# Designing a Minibinder for the Chi Subunit of DNA Polymerase III

The target, the chi subunit of DNA polymerase III from Aquisalimonas: MVQVDFHILDSDDARARLVYACRLTDKARERGHRVFLRVDDDGTAQTLDELLWTFRDRSFIPHAIDGPGAPDEPVLIGTGDAPSHGTGDLLVNLAGKPVAEPKAFQRIVEIGDNDPDVRRSARQRFRWYRDQGIEPEHRKVGQT

The starting design, an 82-residue minibinder: MKVYVIDRISKEEREEVARIVKEKAKKLPVEIAEAIVRLKGDKLEIKLASVKGERAQAEFDANGESIVEAVRNVSFSGFKFQ

Structure prediction before any mutation:
Amino acid sequence: MVQVDFHILDSDDARARLVYACRLTDKARERGHRVFLRVDDDGTAQTLDELLWTFRDRSFIPHAIDGPGAPDEPVLIGTGDAPSHGTGDLLVNLAGKPVAEPKAFQRIVEIGDNDPDVRRSARQRFRWYRDQGIEPEHRKVGQT
Amino acid sequence: MKVYVIDRISKEEREEVARIVKEKAKKLPVEIAEAIVRLKGDKLEIKLASVKGERAQAEFDANGESIVEAVRNVSFSGFKFQ
Repeated sequence: MVQVDFHILDSDDARARLVYACRLTDKARERGHRVFLRVDDDGTAQTLDELLWTFRDRSFIPHAIDGPGAPDEPVLIGTGDAPSHGTGDLLVNLAGKPVAEPKAFQRIVEIGDNDPDVRRSARQRFRWYRDQGIEPEHRKVGQT
Repeated sequence: MKVYVIDRISKEEREEVARIVKEKAKKLPVEIAEAIVRLKGDKLEIKLASVKGERAQAEFDANGESIVEAVRNVSFSGFKFQ
């Protein structure tokens, strides 16, 4: 059974959600997990590409933007429902749509915050998972 | 030693970058476990991690050259590990 967790940031800053995703990714990599960072568009993918390089002093996260010819790095950033090659242990969802095939992953982290549109989207995705027979958990994330 | 190249380059170029990085890393006073290489614009960026978890990074001008040539032309002597 795939684990779906909603992490709700005490912020309305879109960049804070991206930095939080980088912290989750860093922790997952310390544990040897492969990560798929799912975003809505190429612009956000490029922002995450740079953030993973810089978000903390001495960050060391091998990664690539997913797509044709992408290397098989342990962290992939993409707009699809799944990485185009390899497998992911963790999906971190920064996109508006739910994960169509949740069972492809061991864990899914859905990120939301206090922005009204982001909060509405997160609530819609929470309901979608329940309608699929998945019981998501949620938590508030402080000091992000 | 594992060498990651973020850029989308051919398999042959990736293997050559890895070979050069491994060759230069052997000359360092610490044993290197992993490297990440990125050419962004005209900046060649390299991160190194030692087997003990120490980390270093540096940035070099690529001078309009390919990633393979840029890596070949730089010196690893200036990396500072923490």

The site on the target begins with a helix bearing Asp49, Glu50 and Trp53. It continues through a loop containing Arg58, Ser59, Phe60 and Pro62, a short strand from His63 to Ile65, and a second loop running to Pro74. The binder faces it mainly with a set of β-strands and the loop after the first strand.

Every structure and outcome described here is computed, not measured. Each round makes one mutation in the binder and compares the result with the parent, the leading design at that point.

## Strands 2 and 3 and the Phe60 loop

The first round makes Glu34Asp in strand 2, where the glutamate lies against the target's Phe60. Predicted affinity is far lower. Aspartate keeps the charge and still reaches the ring, so the contacts leave the loss unexplained. One possibility is that the shorter chain offers less nonpolar surface and holds its carboxylate less comfortably beside the ring.

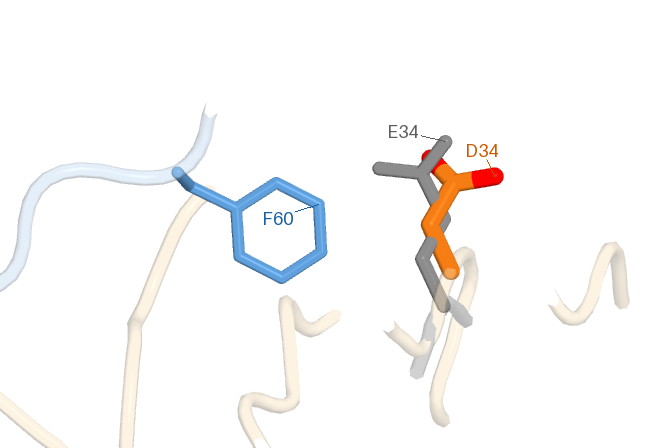
Glu34Asp beside the target's Phe60, with the old side chain in gray, the new one in orange and the target in blue. Dashes in these pictures mark polar contacts in a single prediction; the text goes by what most predictions agree on, which may be fewer bonds.

Ala49Lys, in strand 3, replaces a methyl group that also rests on the target's Phe60. The mutant is a better predicted binder and becomes the parent. Lysine meets the same residue, and its methylene chain probably covers more of the ring while leaving the charged tip in water.

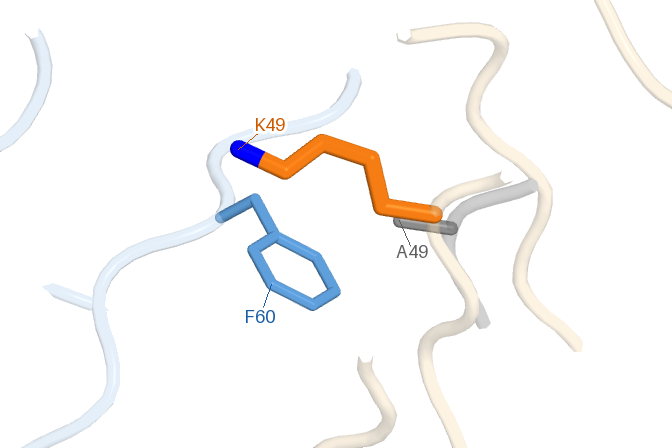
Ala49Lys and the target's Phe60.

Ile46Val shortens a strand 3 residue that has no consistent contact with the target. Predicted affinity is essentially unchanged, and the parent stays. Valine makes no lasting contact either, and as another β-branched hydrophobic residue it presumably serves the strand equally well.

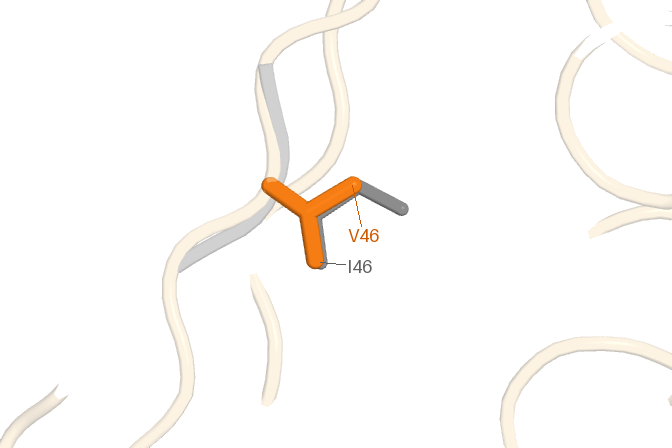
Ile46Val, with no target residue near enough to be shown.

Next comes Lys47Asn. This strand 3 lysine hydrogen-bonds to the backbone of the target's Trp53 and Ser59 and lies against both residues and Phe60. The result is a much poorer predicted binder. Asparagine retains only the Phe60 contact. Farther away, the binder's Ile6 loses the target's His63, and its Arg8 loses Pro68 and Ala70. Lysine's reach seems to be what matters, since it can deliver an amino group to backbone oxygens that a short amide misses.

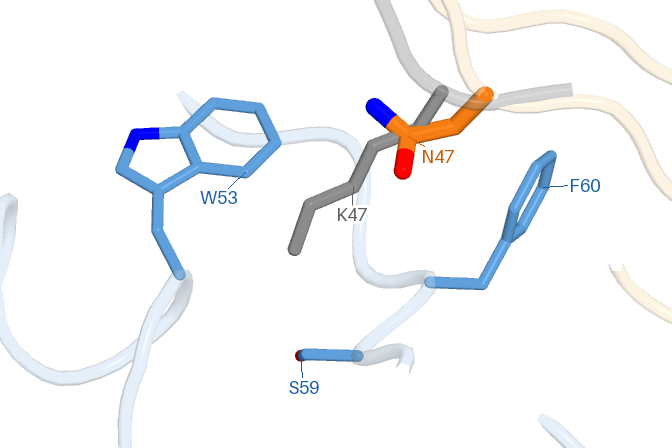
Lys47Asn with the target's Trp53, Ser59 and Phe60.

Ala35Phe enlarges a strand 2 residue that only grazes the target's Phe60. Predicted affinity falls sharply. The new ring is just as marginal to the interface, while the binder's Arg38 gains a salt bridge to the target's Asp49 and its Arg14 loses the target's Pro71. Side chains alternate faces along a strand, so position 35 probably points into the binder, where a large ring could distort the fold.

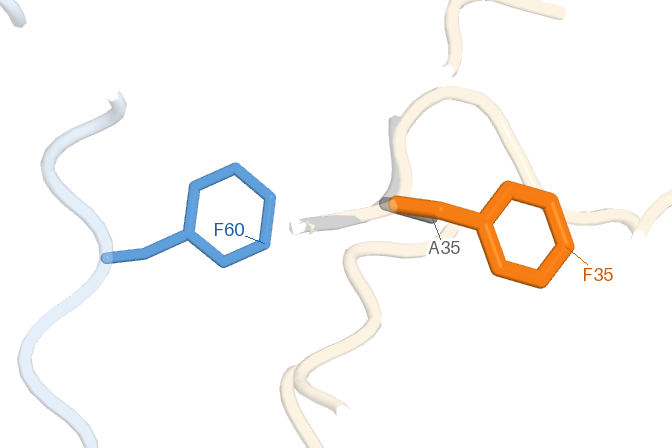
Ala35Phe near the target's Phe60.

## Strand 1 and the target's prolines

The binder's Tyr4 sits against Pro62, Glu73 and Pro74 of the target. With Tyr4Trp, predicted affinity is about level with the parent's, and tyrosine is retained. Tryptophan touches the same residues. Flat rings commonly stack well on proline, and the larger one appears to add nothing useful.

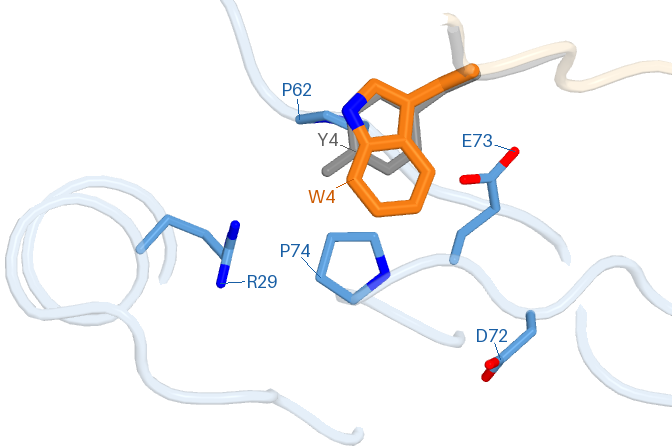
Tyr4Trp among the target's Arg29, Pro62, Asp72, Glu73 and Pro74.

Tyr4Lys puts a flexible cation in place of the same ring on Pro62, Glu73 and Pro74. This design is a far poorer predicted binder. Its placement on the target is too uncertain for contacts to be assigned. A positive charge might seem to suit the target's Glu73, but the result suggests that it cannot substitute for a ring.

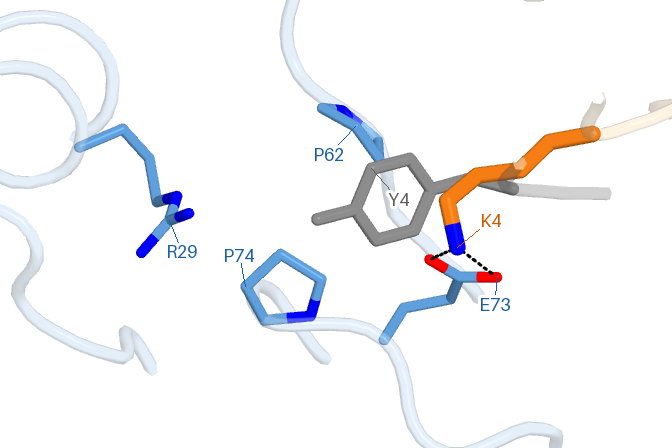
Tyr4Lys with the target's Arg29, Pro62, Glu73 and Pro74.

## Across the binding face

Leu48Tyr alters a strand 3 residue that makes only glancing contact with the target's Phe60. Predicted affinity is lower. Tyrosine gains no further hold on the target. Because position 48 lies between outward-facing residues, the likely cause is a poor fit of the larger, more polar side chain in the binder's interior.

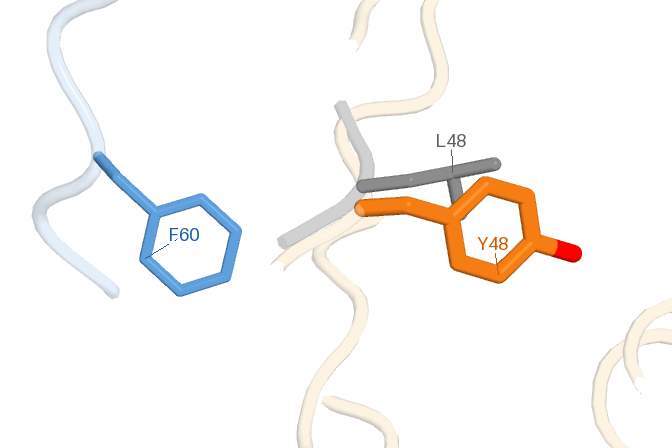
Leu48Tyr near the target's Phe60.

Arg8Met changes the loop after strand 1, where arginine hydrogen-bonds to the backbone of the target's Ile65 and Pro68 and lies along Gly69 and Ala70. The mutant is a poorer predicted binder. Methionine merely brushes Pro68, Gly69 and Ala70. Its side chain is long but has no hydrogen-bond donor, which this stretch of exposed backbone apparently calls for.

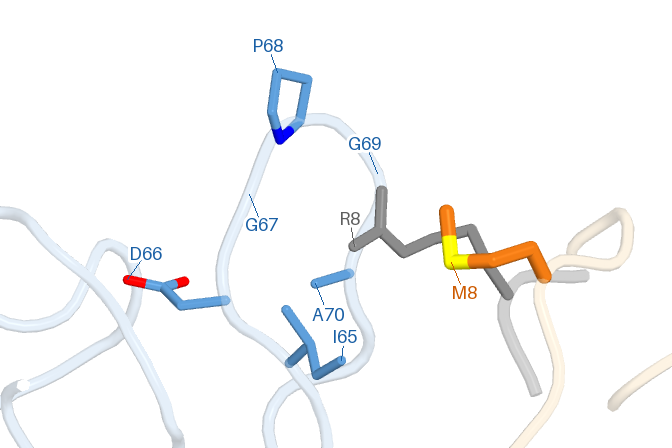
Arg8Met along the target's Ile65 to Ala70.

In strand 2, Arg38 forms a salt bridge with the target's Glu50 and rests on Trp53. Arg38Glu reverses its charge, and predicted affinity is much lower. Glutamate hardly reaches Trp53, and the binder's Ile6, Arg14 and Ile36 lose contact with the target's His63, Pro71 and Ile61, respectively. Repulsion from the acidic helix may be shifting the whole binder.

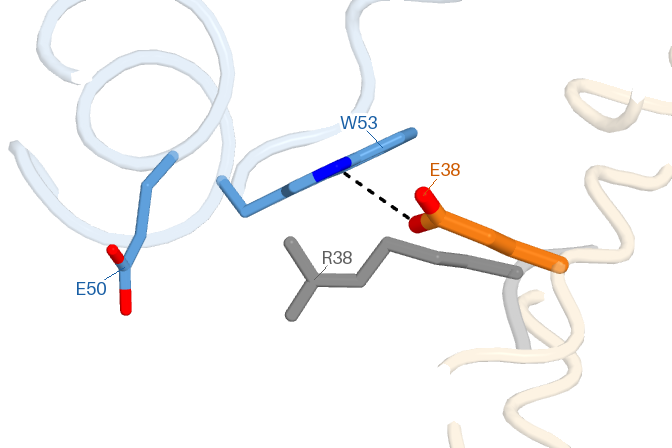
Arg38Glu facing the target's Glu50 and Trp53.

Ile36Ala trims a strand 2 side chain that nestles among the target's Trp53, Phe60, Ile61 and Pro62. Predicted affinity drops. Alanine keeps Trp53 and Phe60 but no longer reaches Ile61 or Pro62, while the binder's Gln57 picks up a contact with the target's Arg58. A methyl group probably leaves this hydrophobic patch underfilled.

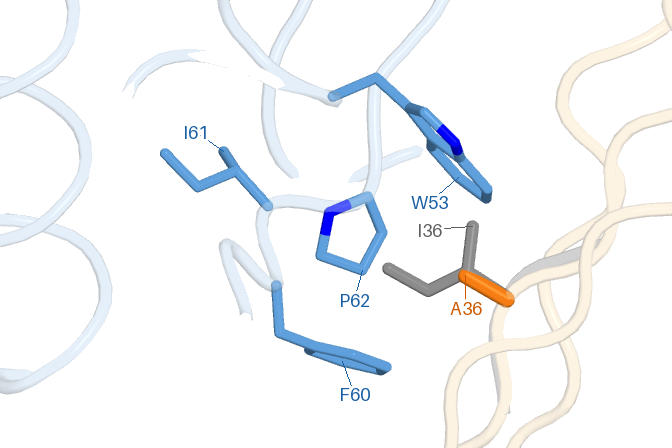
Ile36Ala with the target's Trp53, Phe60, Ile61 and Pro62.

Arg55Lys is in strand 4. The arginine hydrogen-bonds to the backbone of the target's Arg58, lies against Arg58 and Phe60, and sits close to the like charge of the target's Arg56. The mutant is a comparable predicted binder and is not adopted. Lysine keeps the packing but has neither the hydrogen bond nor the close approach to Arg56, so a lost attraction and a relieved repulsion may cancel.

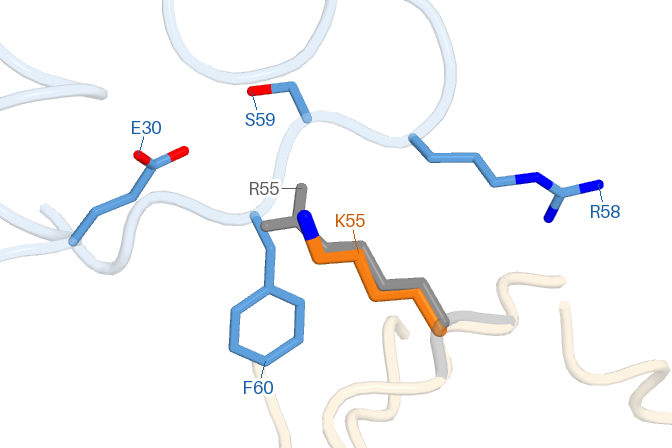
Arg55Lys with the target's Glu30, Arg58, Ser59 and Phe60.

Tyr4His returns to the ring that contacts the target's Pro62, Glu73 and Pro74. Predicted affinity is higher, and this design becomes the parent, carrying His4 and Lys49. Histidine gives up Pro74 but stays on Pro62 and Glu73, now hydrogen-bonding to the latter. Together with the tryptophan and lysine results, this suggests that the position favors a ring and rewards one with a well-placed donor.

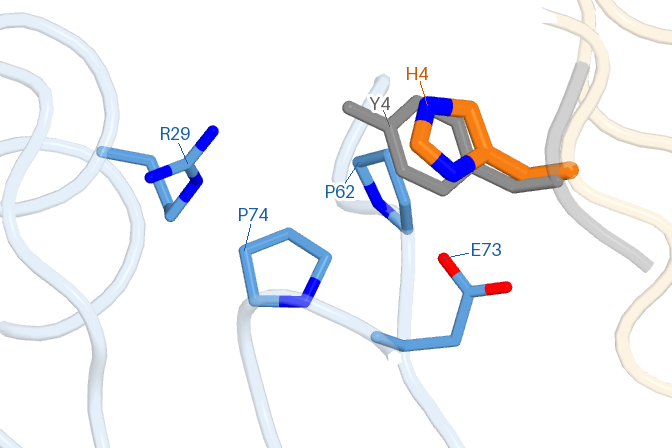
Tyr4His among the target's Arg29, Pro62, Glu73 and Pro74.

## Around Trp53 and Phe60

Arg38Val replaces the arginine that pairs with the target's Glu50 and leans on Trp53. Predicted affinity hardly moves, and arginine stays. Valine has no persistent target contact. The binder also loses the Lys40 salt bridge to Glu50, the Arg8 hydrogen bond to the Asp66 backbone and the Ile36 contact with Ile61. These contacts evidently add little on balance, so the penalty for Arg38Glu more likely came from adding a negative charge than from removing arginine.

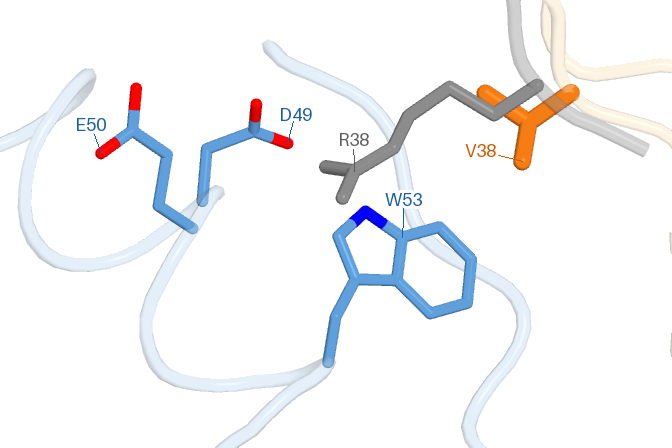
Arg38Val opposite the target's Asp49, Glu50 and Trp53.

Lys49Trp exchanges the lysine lying on the target's Phe60 for an aromatic residue. The outcome is a far poorer predicted binder. Tryptophan still touches Phe60, so the contacts offer no explanation. Since lysine outperforms both alanine and tryptophan, the position may have room for a slender, flexible chain but not for a broad, rigid ring.

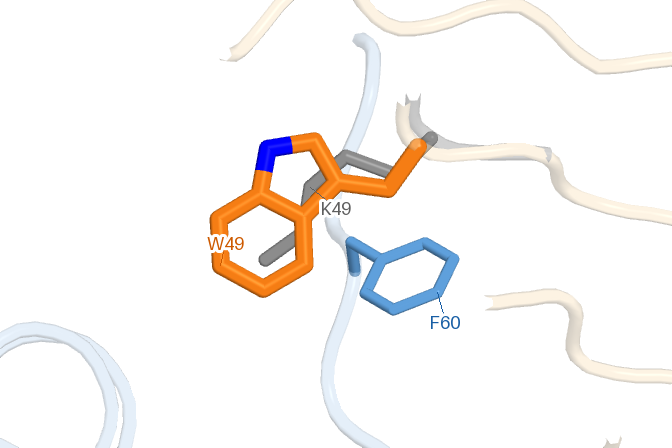
Lys49Trp and the target's Phe60.

Ile6Thr, in the loop after strand 1, changes a residue that touches the target's Trp53, His63 and Glu73. The mutant is a better predicted binder, so Thr6 joins His4 and Lys49 in the parent. Threonine keeps only Glu73, while the binder's Arg8 gains contact with the target's Gly67 and its Lys40 forms a salt bridge with the target's Asp49. A smaller, more polar residue may let its neighbors settle more favorably.

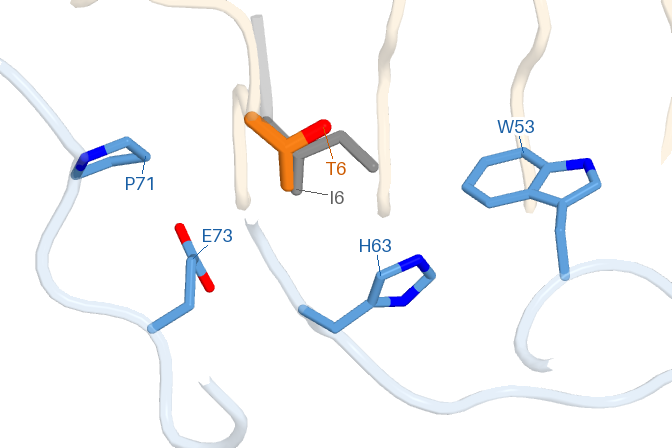
Ile6Thr with the target's Trp53, His63, Pro71 and Glu73.

In this parent, Arg38 forms salt bridges with the target's Asp49 and Glu50 and still rests on Trp53. Arg38Trp gives a much lower predicted affinity. Tryptophan lies against Glu50 and Trp53 without the salt bridges. The binder's Lys40 loses its bridge to Asp49, and its Lys47 trades packing against Ser59 for a further hydrogen bond to it. Valine was tolerated in an earlier parent, so bulk pressed against the acidic helix is a likelier cause than lost charge alone.

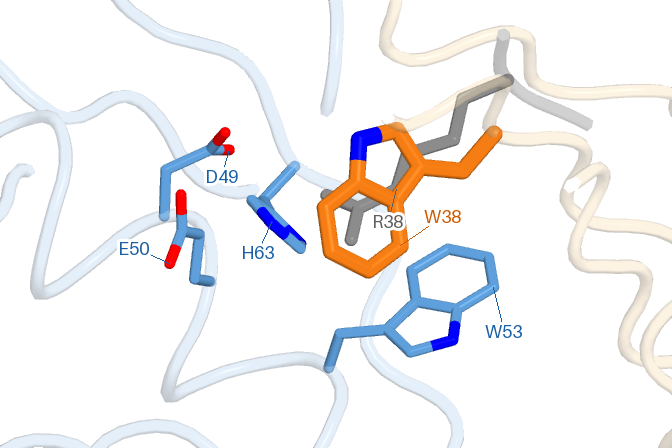
Arg38Trp with the target's Asp49, Glu50, Trp53 and His63.

Ile36Glu introduces a charge where isoleucine now contacts the target's Trp53, Phe60 and Pro62. Predicted affinity is far lower than the parent's. Glutamate keeps those contacts and hydrogen-bonds to the Ile61 backbone. The binder's Glu45, Lys47 and Gln57 also gain hydrogen bonds, to the target's Trp53, Ser59 and Arg58 backbone, respectively. Meanwhile, its Arg8 loses Asp66 and Gly67, and its Arg38 loses Asp49. The new bonds probably cannot repay the cost of stripping water from a carboxylate in hydrophobic surroundings.

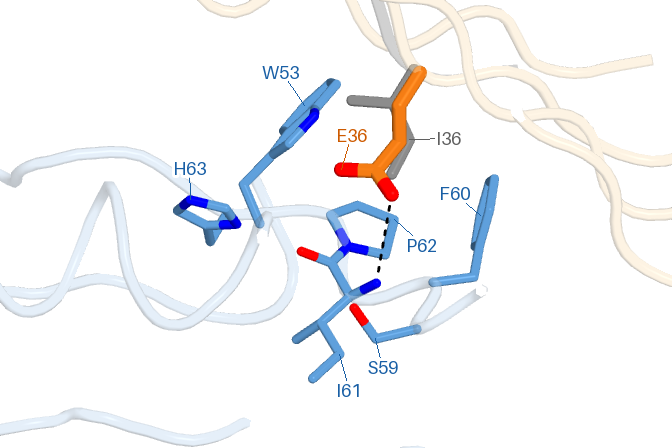
Ile36Glu within the target's Trp53, Ser59, Phe60, Ile61, Pro62 and His63.

Leu48Ile swaps the leucine that skims the target's Phe60 for its isomer. Predicted affinity is about the same, and leucine is kept. Isoleucine is equally peripheral to the interface. Set beside the tyrosine result, this suggests that the position suits a medium-sized aliphatic residue that supports the fold.

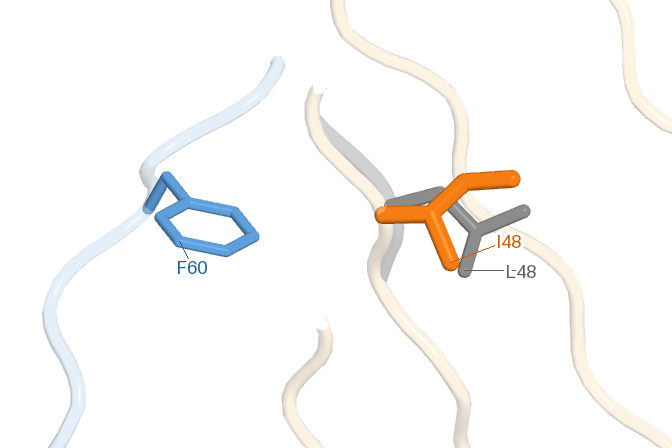
Leu48Ile near the target's Phe60.

## What the target asks of a binder

The best design carries Tyr4His, Ile6Thr and Ala49Lys. It is a far better predicted binder than the starting design, and its interface is modelled with confidence.

Its sequence: MKVHVTDRISKEEREEVARIVKEKAKKLPVEIAEAIVRLKGDKLEIKLKSVKGERAQAEFDANGESIVEAVRNVSFSGFKFQ

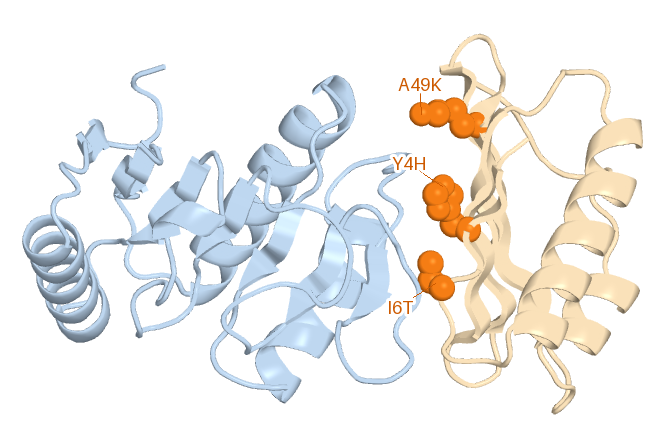
The final complex, with the target in pale blue, the binder in pale orange and the side chains that differ from the start as orange spheres.

At the center of the site, the predictions favor a substantial hydrophobic residue, binder Ile36, against the target's Trp53, Phe60 and Pro62. They also favor long, slender side chains around Phe60, with glutamate at binder position 34 and lysine at 49. Either arginine or lysine serves at 55.

Exposed target backbone is best met by long hydrogen-bond donors: binder Lys47 for Trp53 and Ser59, and binder Arg8 for the stretch beginning at Ile65. Near the target's Glu73, the predictions prefer a ring at binder position 4, especially histidine, and threonine over isoleucine at 6. The target's acidic helix accepts arginine at binder position 38, although a small neutral residue does about as well.

In the binder, the predictions argue against negative charge at 36 or 38, lysine at 4, and shortening 34, 36 or 47. They also disfavor large aromatic rings at 38 and 49, and at the probably inward-facing positions 35 and 48. Matching each side chain's size and polarity to its surroundings appears to matter more than adding contacts.